Researcher: The binder covers a helix and a neighbouring strand on Prp, a ribosomal processing cysteine protease from Erysipelotrichaceae.

The target sequence is: MVKVNVKHKENKVISLTMKGHADFAEEGQDLVCAGASSIVVGMMNALGEMAPETCDFLMKKGHVEILVKKVCDHNQILLEALIYQLKTLQETYSQYITIIEQEV

The starting 65-residue minibinder is: STDDEIVALIQEIIRLAKENGGRLTSKQIEEHYDKAQAIYDKANVEQRKIMLKIATVLLAFDIQQ

Predicted starting complex, target first:
Amino acid sequence: MVKVNVKHKENKVISLTMKGHADFAEEGQDLVCAGASSIVVGMMNALGEMAPETCDFLMKKGHVEILVKKVCDHNQILLEALIYQLKTLQETYSQYITIIEQEV
Amino acid sequence: STDDEIVALIQEIIRLAKENGGRLTSKQIEEHYDKAQAIYDKANVEQRKIMLKIATVLLAFDIQQ
């Protein structure tokens, strides 16, 4: 199961965490992990280029994080697009990915 | 220097991939993510952009398994 946790504060995205990988060779789980990882890492690169110095990133096998240091229009649009892409993936593969959003 | 560490990391990934027919083991991928994170944490803005590209390369190897 891929688990995505999104934290909001005052209607702004302030962090996104994604954990998990297929513990086991179920093909649908492997595809969802590859797709979700590609979406998140691609957006981390976009954030680094289009909104430099506004986010910090954790990059480990099976665990990535995006932490917003400074809220700005560019990082919010990119993060909202990221969440939308993950929800699109979830629509097809709902048994392999869960997305939780919470206000802090 | 941090630049020297970045160059060394890239060269090590290329060398290992050439030795293994274009693949890295799961252990090598994990170790190189950890090395990349350590460099990223102390890197400046331009160096961090490079580290994010390296993460994309490591992901490509990871997807291949």

Modeller: All structures and binding outcomes here are computed, not measured. Each trial is compared with the reference, the best design so far.

Researcher: Binder Lys53, on the third helix, forms a salt bridge with target Glu49. Is K53Q favourable?

Modeller: No, it is predicted to be highly unfavourable, with no reliable bound structure. Glutamine is shorter and uncharged, so it probably cannot replace lysine beside this acidic patch.

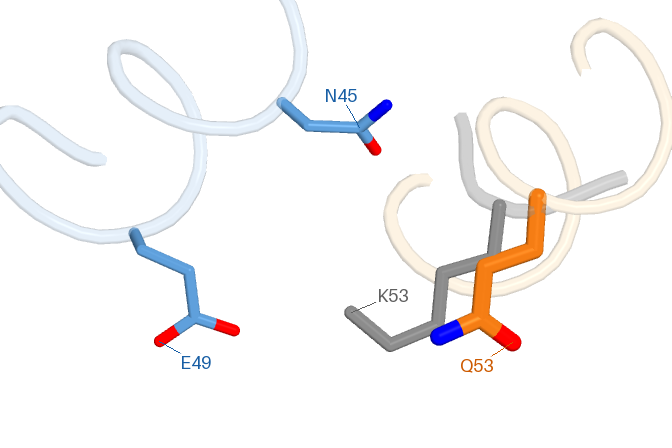
K53Q near target Asn45 and Glu49, with the old side chain gray, the new one orange and target residues blue. These views use one predicted model apiece and draw its polar contacts as dashes; the text goes by what most predictions agree on, which may be fewer bonds.

Researcher: Binder Ser26 grazes target Lys61, and binder Ile63 rests on target Ala34. Verdict on S26N with I63M?

Modeller: Neutral, by prediction. Asn26 leans more fully on that lysine and Met63 keeps the alanine contact, so the interface changes little.

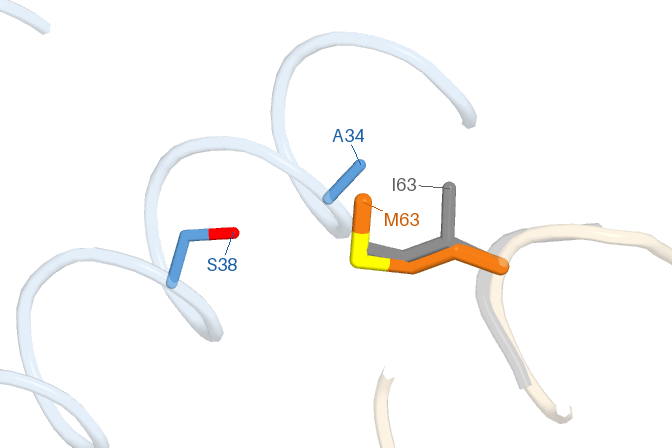
I63M beside target Ala34 and Ser38.

Researcher: Binder Glu30 touches target Lys61, binder Tyr33 lies along target Met59, Lys60 and Lys61, and binder Ala55 meets that same methionine. Are E30T, Y33F and A55L together deleterious?

Modeller: Yes, predicted binding falls. Leu55 adds target Met44, but Phe33 loses target Met59 and Thr30 hardly reaches the lysine. Thinner packing on the strand may outweigh the gain, though no swap is isolated.

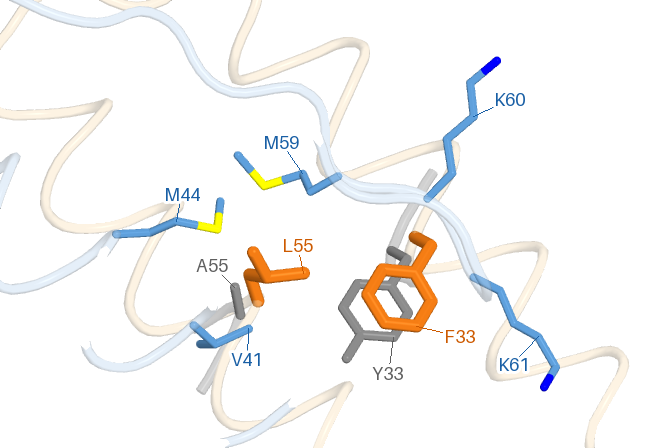
Y33F and A55L among target Val41, Met44, Met59, Lys60 and Lys61.

Researcher: Binder Leu52 nestles among target Met44, Asn45, Phe57 and Met59, with a backbone hydrogen bond to the asparagine. Does L52F push affinity up or down?

Modeller: Sharply down in the prediction, leaving no convincing complex. Both side chains are hydrophobic, so the rigid ring probably has the wrong shape for this pocket between helix and strand.

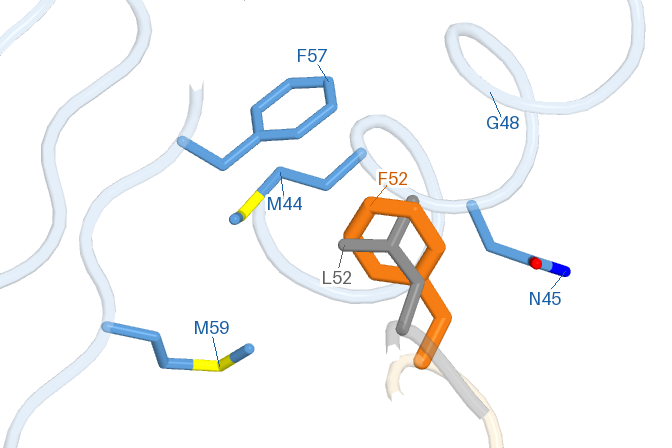
L52F among target Met44, Asn45, Gly48, Phe57 and Met59.

Researcher: Next, L52F, K53I and D62P alter that pocket leucine and the binder's salt bridges to target Glu49 and Lys61, respectively. How does binding change?

Modeller: It is predicted to erode severely, with no dependable placement. L52F does that alone, so the cost of the others is unknown, although proline generally disrupts helices.

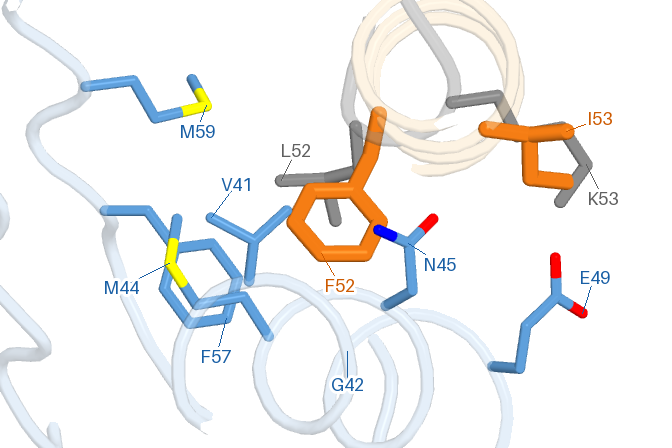
L52F and K53I laid onto the reference pose, near target Val41, Met44, Asn45, Glu49, Phe57 and Met59.

Researcher: Back to binder Ser26, which just brushes target Lys61. Does S26D make the binder stick better?

Modeller: No, predicted binding stays roughly where it is. Asp26 settles against the lysine without a salt bridge. As with asparagine, extra contact at this edge seems to matter little.

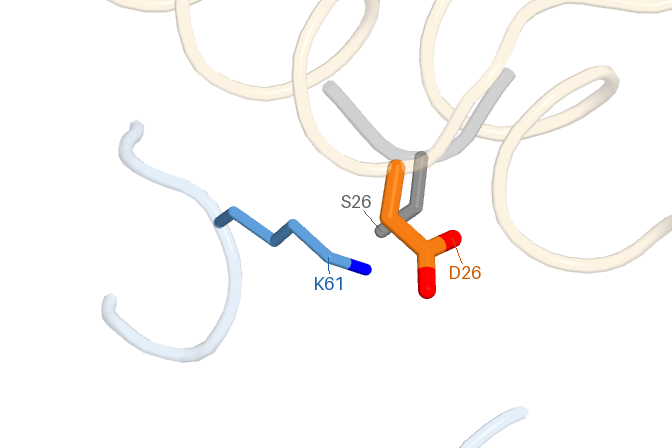
S26D beside target Lys61.

Researcher: Y33M replaces the binder ring lying along target Met59 to Lys61, and L52H replaces the pocket leucine. Is the pair favourable?

Modeller: No, it is expected to be very unfavourable, and the binding mode becomes uncertain. A polar ring probably suits the oily pocket poorly, but the methionine may contribute too.

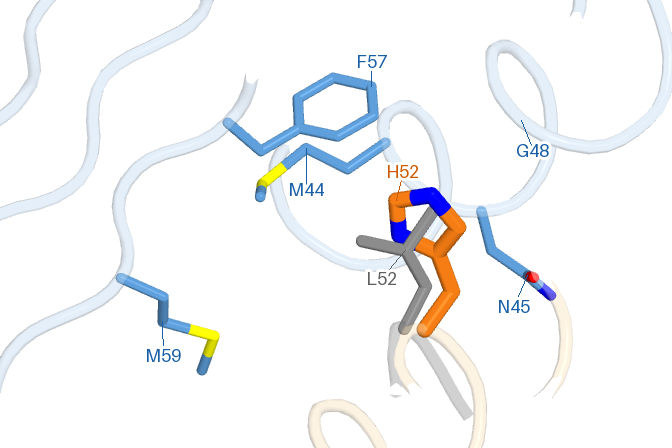
L52H among target Met44, Asn45, Gly48, Phe57 and Met59.

Researcher: Binder Lys49 lies against target Glu49. Verdict on K49G?

Modeller: Detrimental, as modelled. Glycine makes no lasting contact, and binder Leu52 loses its backbone hydrogen bond to target Asn45. Removing the side chain may both cost packing and loosen the helix.

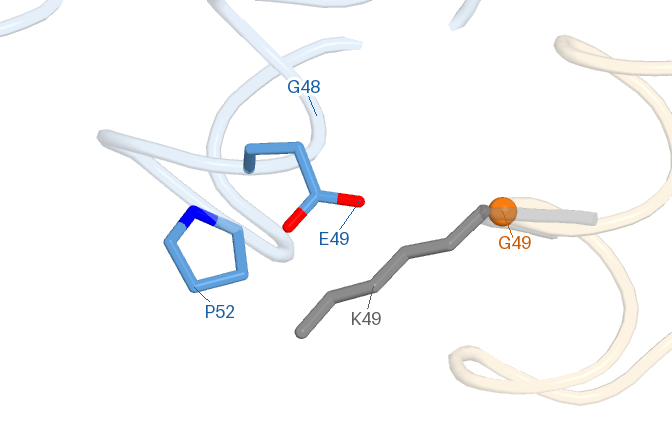
K49G near target Gly48, Glu49 and Pro52.

Researcher: Binder Leu59 sits on target Ser37 and Val41, and binder Ile63 on target Ala34. Is L59N with I63M deleterious?

Modeller: No, it is predicted to be advantageous, and both swaps enter the reference. Asn59 hydrogen-bonds to the serine while still touching the valine, which binder Thr56 now meets too. Met63 extends to target Cys33. Giving the serine a polar partner plausibly helps, particularly as I63M is in an earlier neutral pair, but L59N is not tested alone.

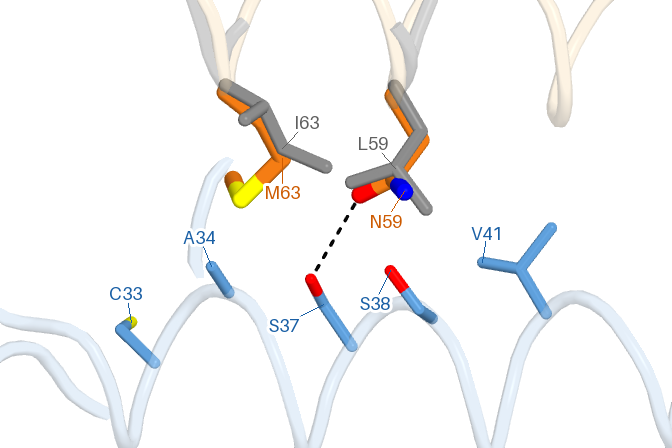
L59N and I63M along target Cys33, Ala34, Ser37, Ser38 and Val41.

Researcher: Binder Gln37 hydrogen-bonds to the backbone of target Phe57 and Met59, binder Val45 touches target Glu53, and binder Leu52 fills the pocket. Do Q37H, V45A and L52E move affinity up or down?

Modeller: Far down, by prediction, with no trustworthy structure. Burying a charge among hydrophobic residues is a likely cost, and histidine may miss the backbone bonds. Their effects cannot be separated here.

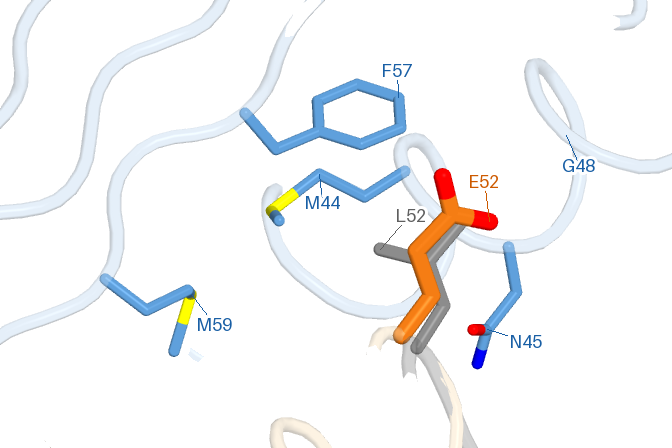
L52E among target Met44, Asn45, Gly48, Phe57 and Met59.

Researcher: Q37F and L52A change the same backbone-binding glutamine and pocket leucine, while Q65Y changes the binder's tip, which has no stable contact. What happens to binding?

Modeller: Computed binding erodes badly, and no clear complex emerges. Phenylalanine's side chain cannot make the glutamine's hydrogen bonds, and alanine would leave the pocket underfilled. Either could be responsible.

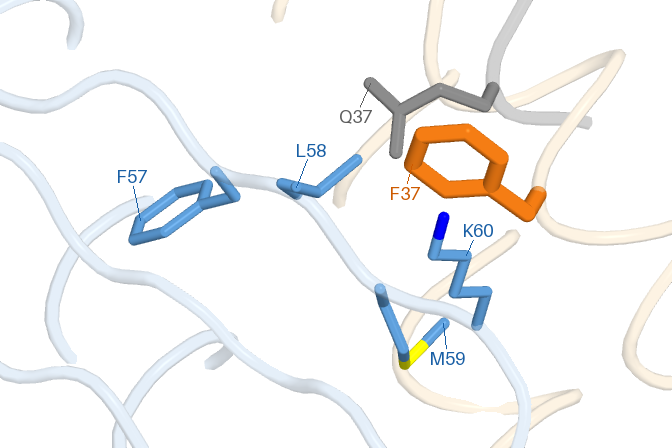
Q37F beside target Phe57, Leu58, Met59 and Lys60.

Researcher: Binder Leu9 is away from the interface, binder Ser26 skims target Lys61, and binder Tyr33 covers target Met59 to Lys61. Do L9I, S26N and Y33F make it stick better?

Modeller: Yes, predicted binding improves, and the reference takes all three. Ile9 stays clear of the target, Asn26 rests on the lysine, and Phe33 keeps the tyrosine's partners. Binder Leu52 loses its backbone hydrogen bond. These contacts don't explain the gain, and no single swap can claim it.

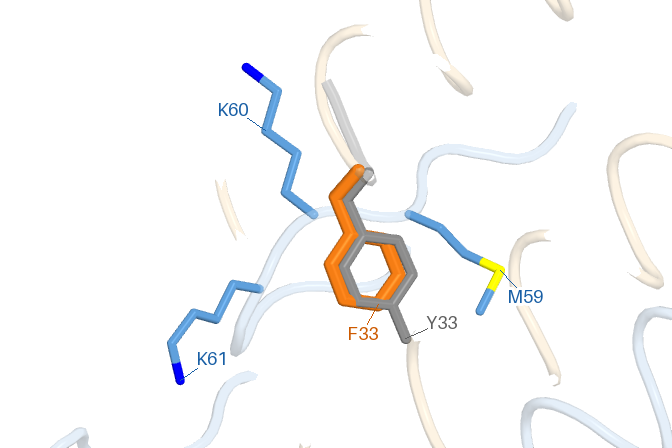
Y33F against target Met59, Lys60 and Lys61.

Researcher: Binder Met51, on the third helix, has no persistent target contact. Is M51I favourable?

Modeller: It is predicted to be neither favourable nor harmful. Ile51 only grazes target Met59. Binder Leu52 regains its backbone bond while binder Thr56 slips off target Val41, perhaps an even trade.

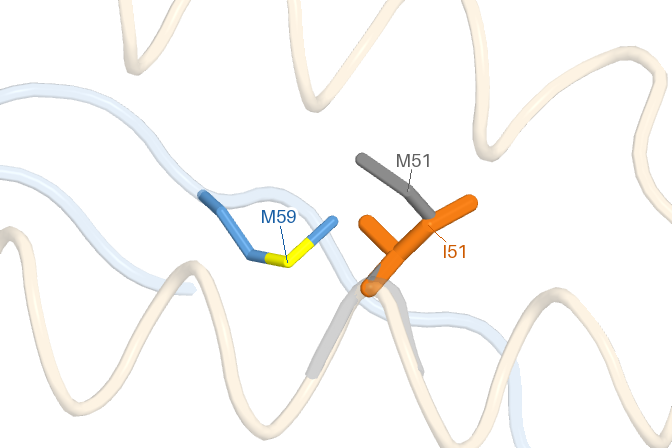
M51I near target Met59.

Researcher: In the current reference, binder Lys49 both rests on target Glu49 and forms a salt bridge with it. Verdict on K49R?

Modeller: Detrimental in the model. Arg49 merely brushes target Gly48, Glu49 and Pro52, and the bridge disappears, although binder Lys53 gains a hydrogen bond to target Asn45. Charge alone seems insufficient; lysine's shape probably matters too.

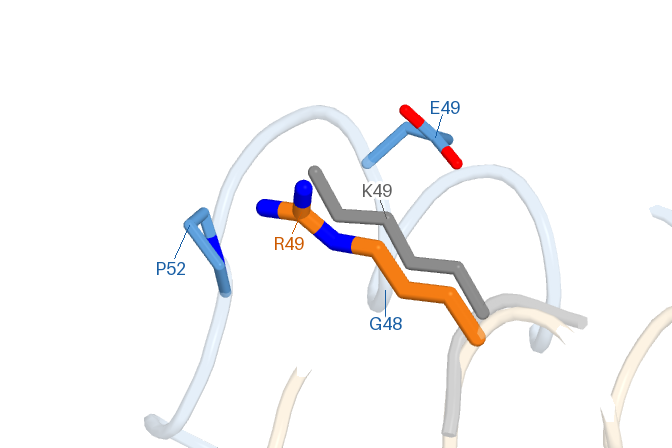
K49R near target Gly48, Glu49 and Pro52.

Researcher: Binder Phe33 covers target Met59 to Lys61, binder Gln37 bonds to the strand's backbone, and binder Ala55 touches target Met59. Are F33W, Q37L and A55Y deleterious?

Modeller: Yes, heavily so by prediction, with no credible docked arrangement. Leucine would leave those backbone groups without their partner, and the larger rings might crowd the strand. The blame cannot be divided.

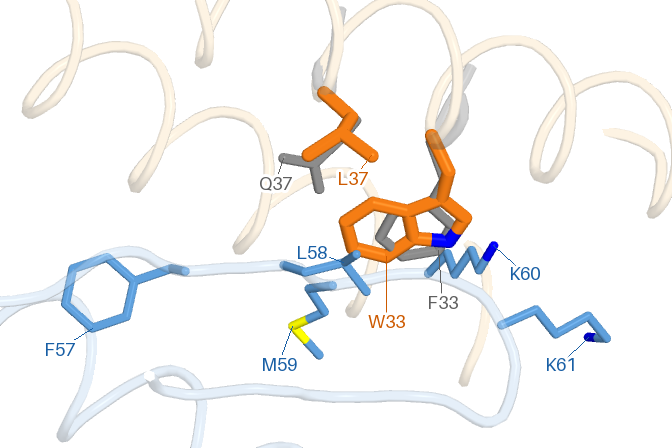
F33W and Q37L along target Phe57 to Lys61.

Researcher: Binder Ala55 reaches only target Met59. Does A55W alone push affinity up or down?

Modeller: Up, in the prediction, and it joins the reference. Trp55 spreads over target Met44, Phe57 and Met59, probably burying hydrophobic surface that alanine cannot reach. The earlier losses with leucine and tyrosine here involve other swaps, so they do not show that bulk is harmful.

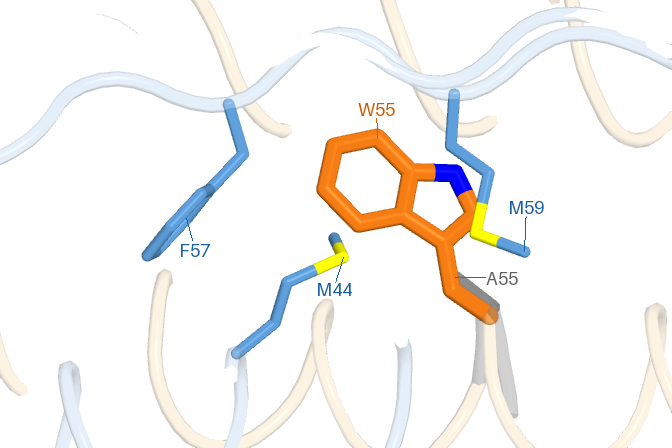
A55W against target Met44, Phe57 and Met59.

Researcher: Binder Leu52 now contacts target Met44, Asn45 and Phe57, and binder Lys53 hydrogen-bonds to that asparagine. How do L52I and K53R change binding?

Modeller: They erode predicted binding. Ile52 keeps the same neighbours, but Arg53 loses the hydrogen bond and scarcely touches the asparagine. That may be the cost, though isoleucine's branching could also fit less well.

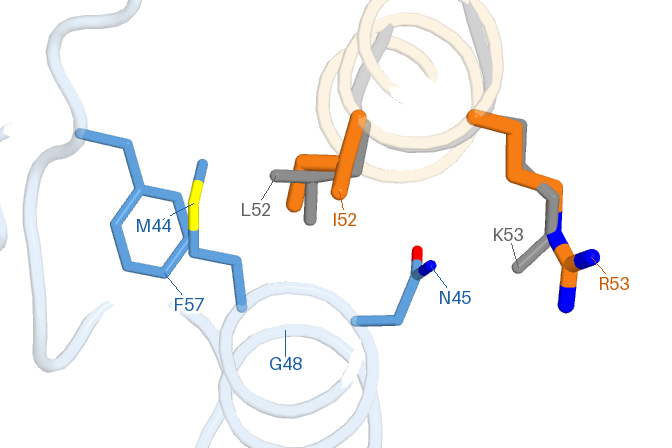
L52I and K53R near target Met44, Asn45, Gly48 and Phe57.

Researcher: Binder Asp34 grazes target Lys60, binder Gln37 holds the strand's backbone, and binder Thr56 touches target Val41 and hydrogen-bonds to target Asn45. Do D34Y, Q37V and T56I make it stick better?

Modeller: No, predicted binding is much worse, and the placement is unreliable. Valine and isoleucine remove hydrogen bonds to the strand and helix, respectively, a plausible cause, though neither is isolated.

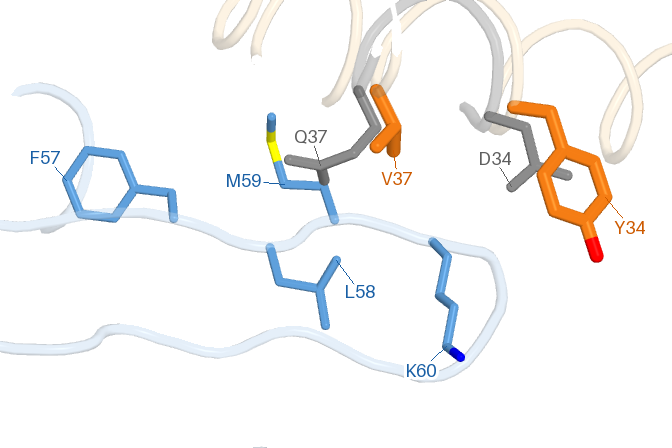
Q37V and D34Y beside target Phe57, Leu58, Met59 and Lys60.

Researcher: Binder Leu52 still sits among target Met44, Asn45 and Phe57. Is L52E favourable by itself?

Modeller: No, it is computed to be strongly unfavourable, with no well-defined complex. This swap alone suffices, probably because a carboxylate must shed water to enter a largely nonpolar pocket.

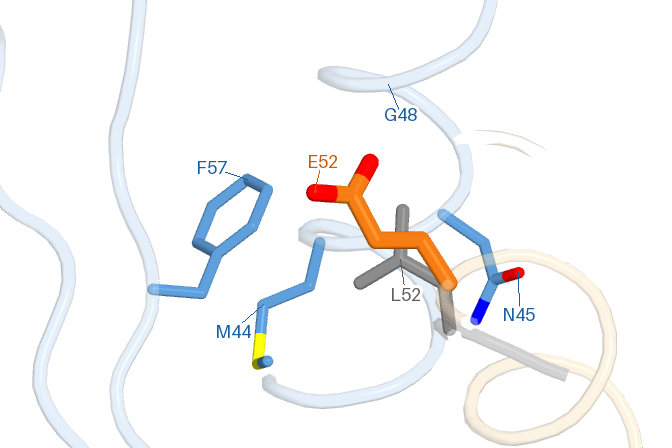
L52E laid onto the reference pose, among target Met44, Asn45, Gly48 and Phe57.

Researcher: Which design is best overall?

Modeller: The one carrying L9I, S26N, Y33F, A55W, L59N and I63M. It has a confidently modelled interface and is predicted to bind far better than the start.

Its sequence is: STDDEIVAIIQEIIRLAKENGGRLTNKQIEEHFDKAQAIYDKANVEQRKIMLKIWTVLNAFDMQQ

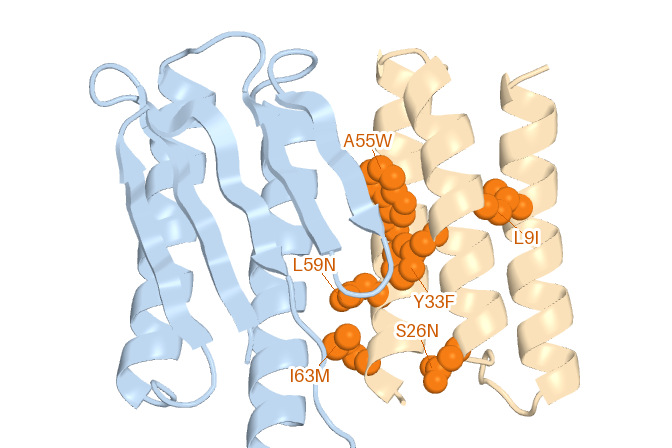
The final complex, with the target pale blue, the binder pale orange and side chains that differ from the start as orange spheres.

Researcher: What does this target want from a binder?

Modeller: The predictions favor hydrophobic cover for target Met44, Phe57 and Met59, supplied by binder Leu52 and Trp55, with binder Phe33 further along the strand.

Around that core they favor well-placed polar groups. Binder Gln37 and Tyr40 bond to the strand's backbone, though glutamine is only replaced alongside other swaps and this tyrosine is never varied. Binder Lys53 and Thr56 bond to target Asn45, and binder Asn59 to target Ser37, while binder Met63 covers target Cys33 and Ala34. Binder Arg48, Lys49 and Asp62 pair with target Asp56, Glu49 and Lys61, respectively.

Binder positions 26 and 51 appear tolerant. The predictions argue against a ring or a charge at binder position 52, against removing the strand's hydrogen-bond partners, and against replacing binder Lys49 or Lys53, even with arginine.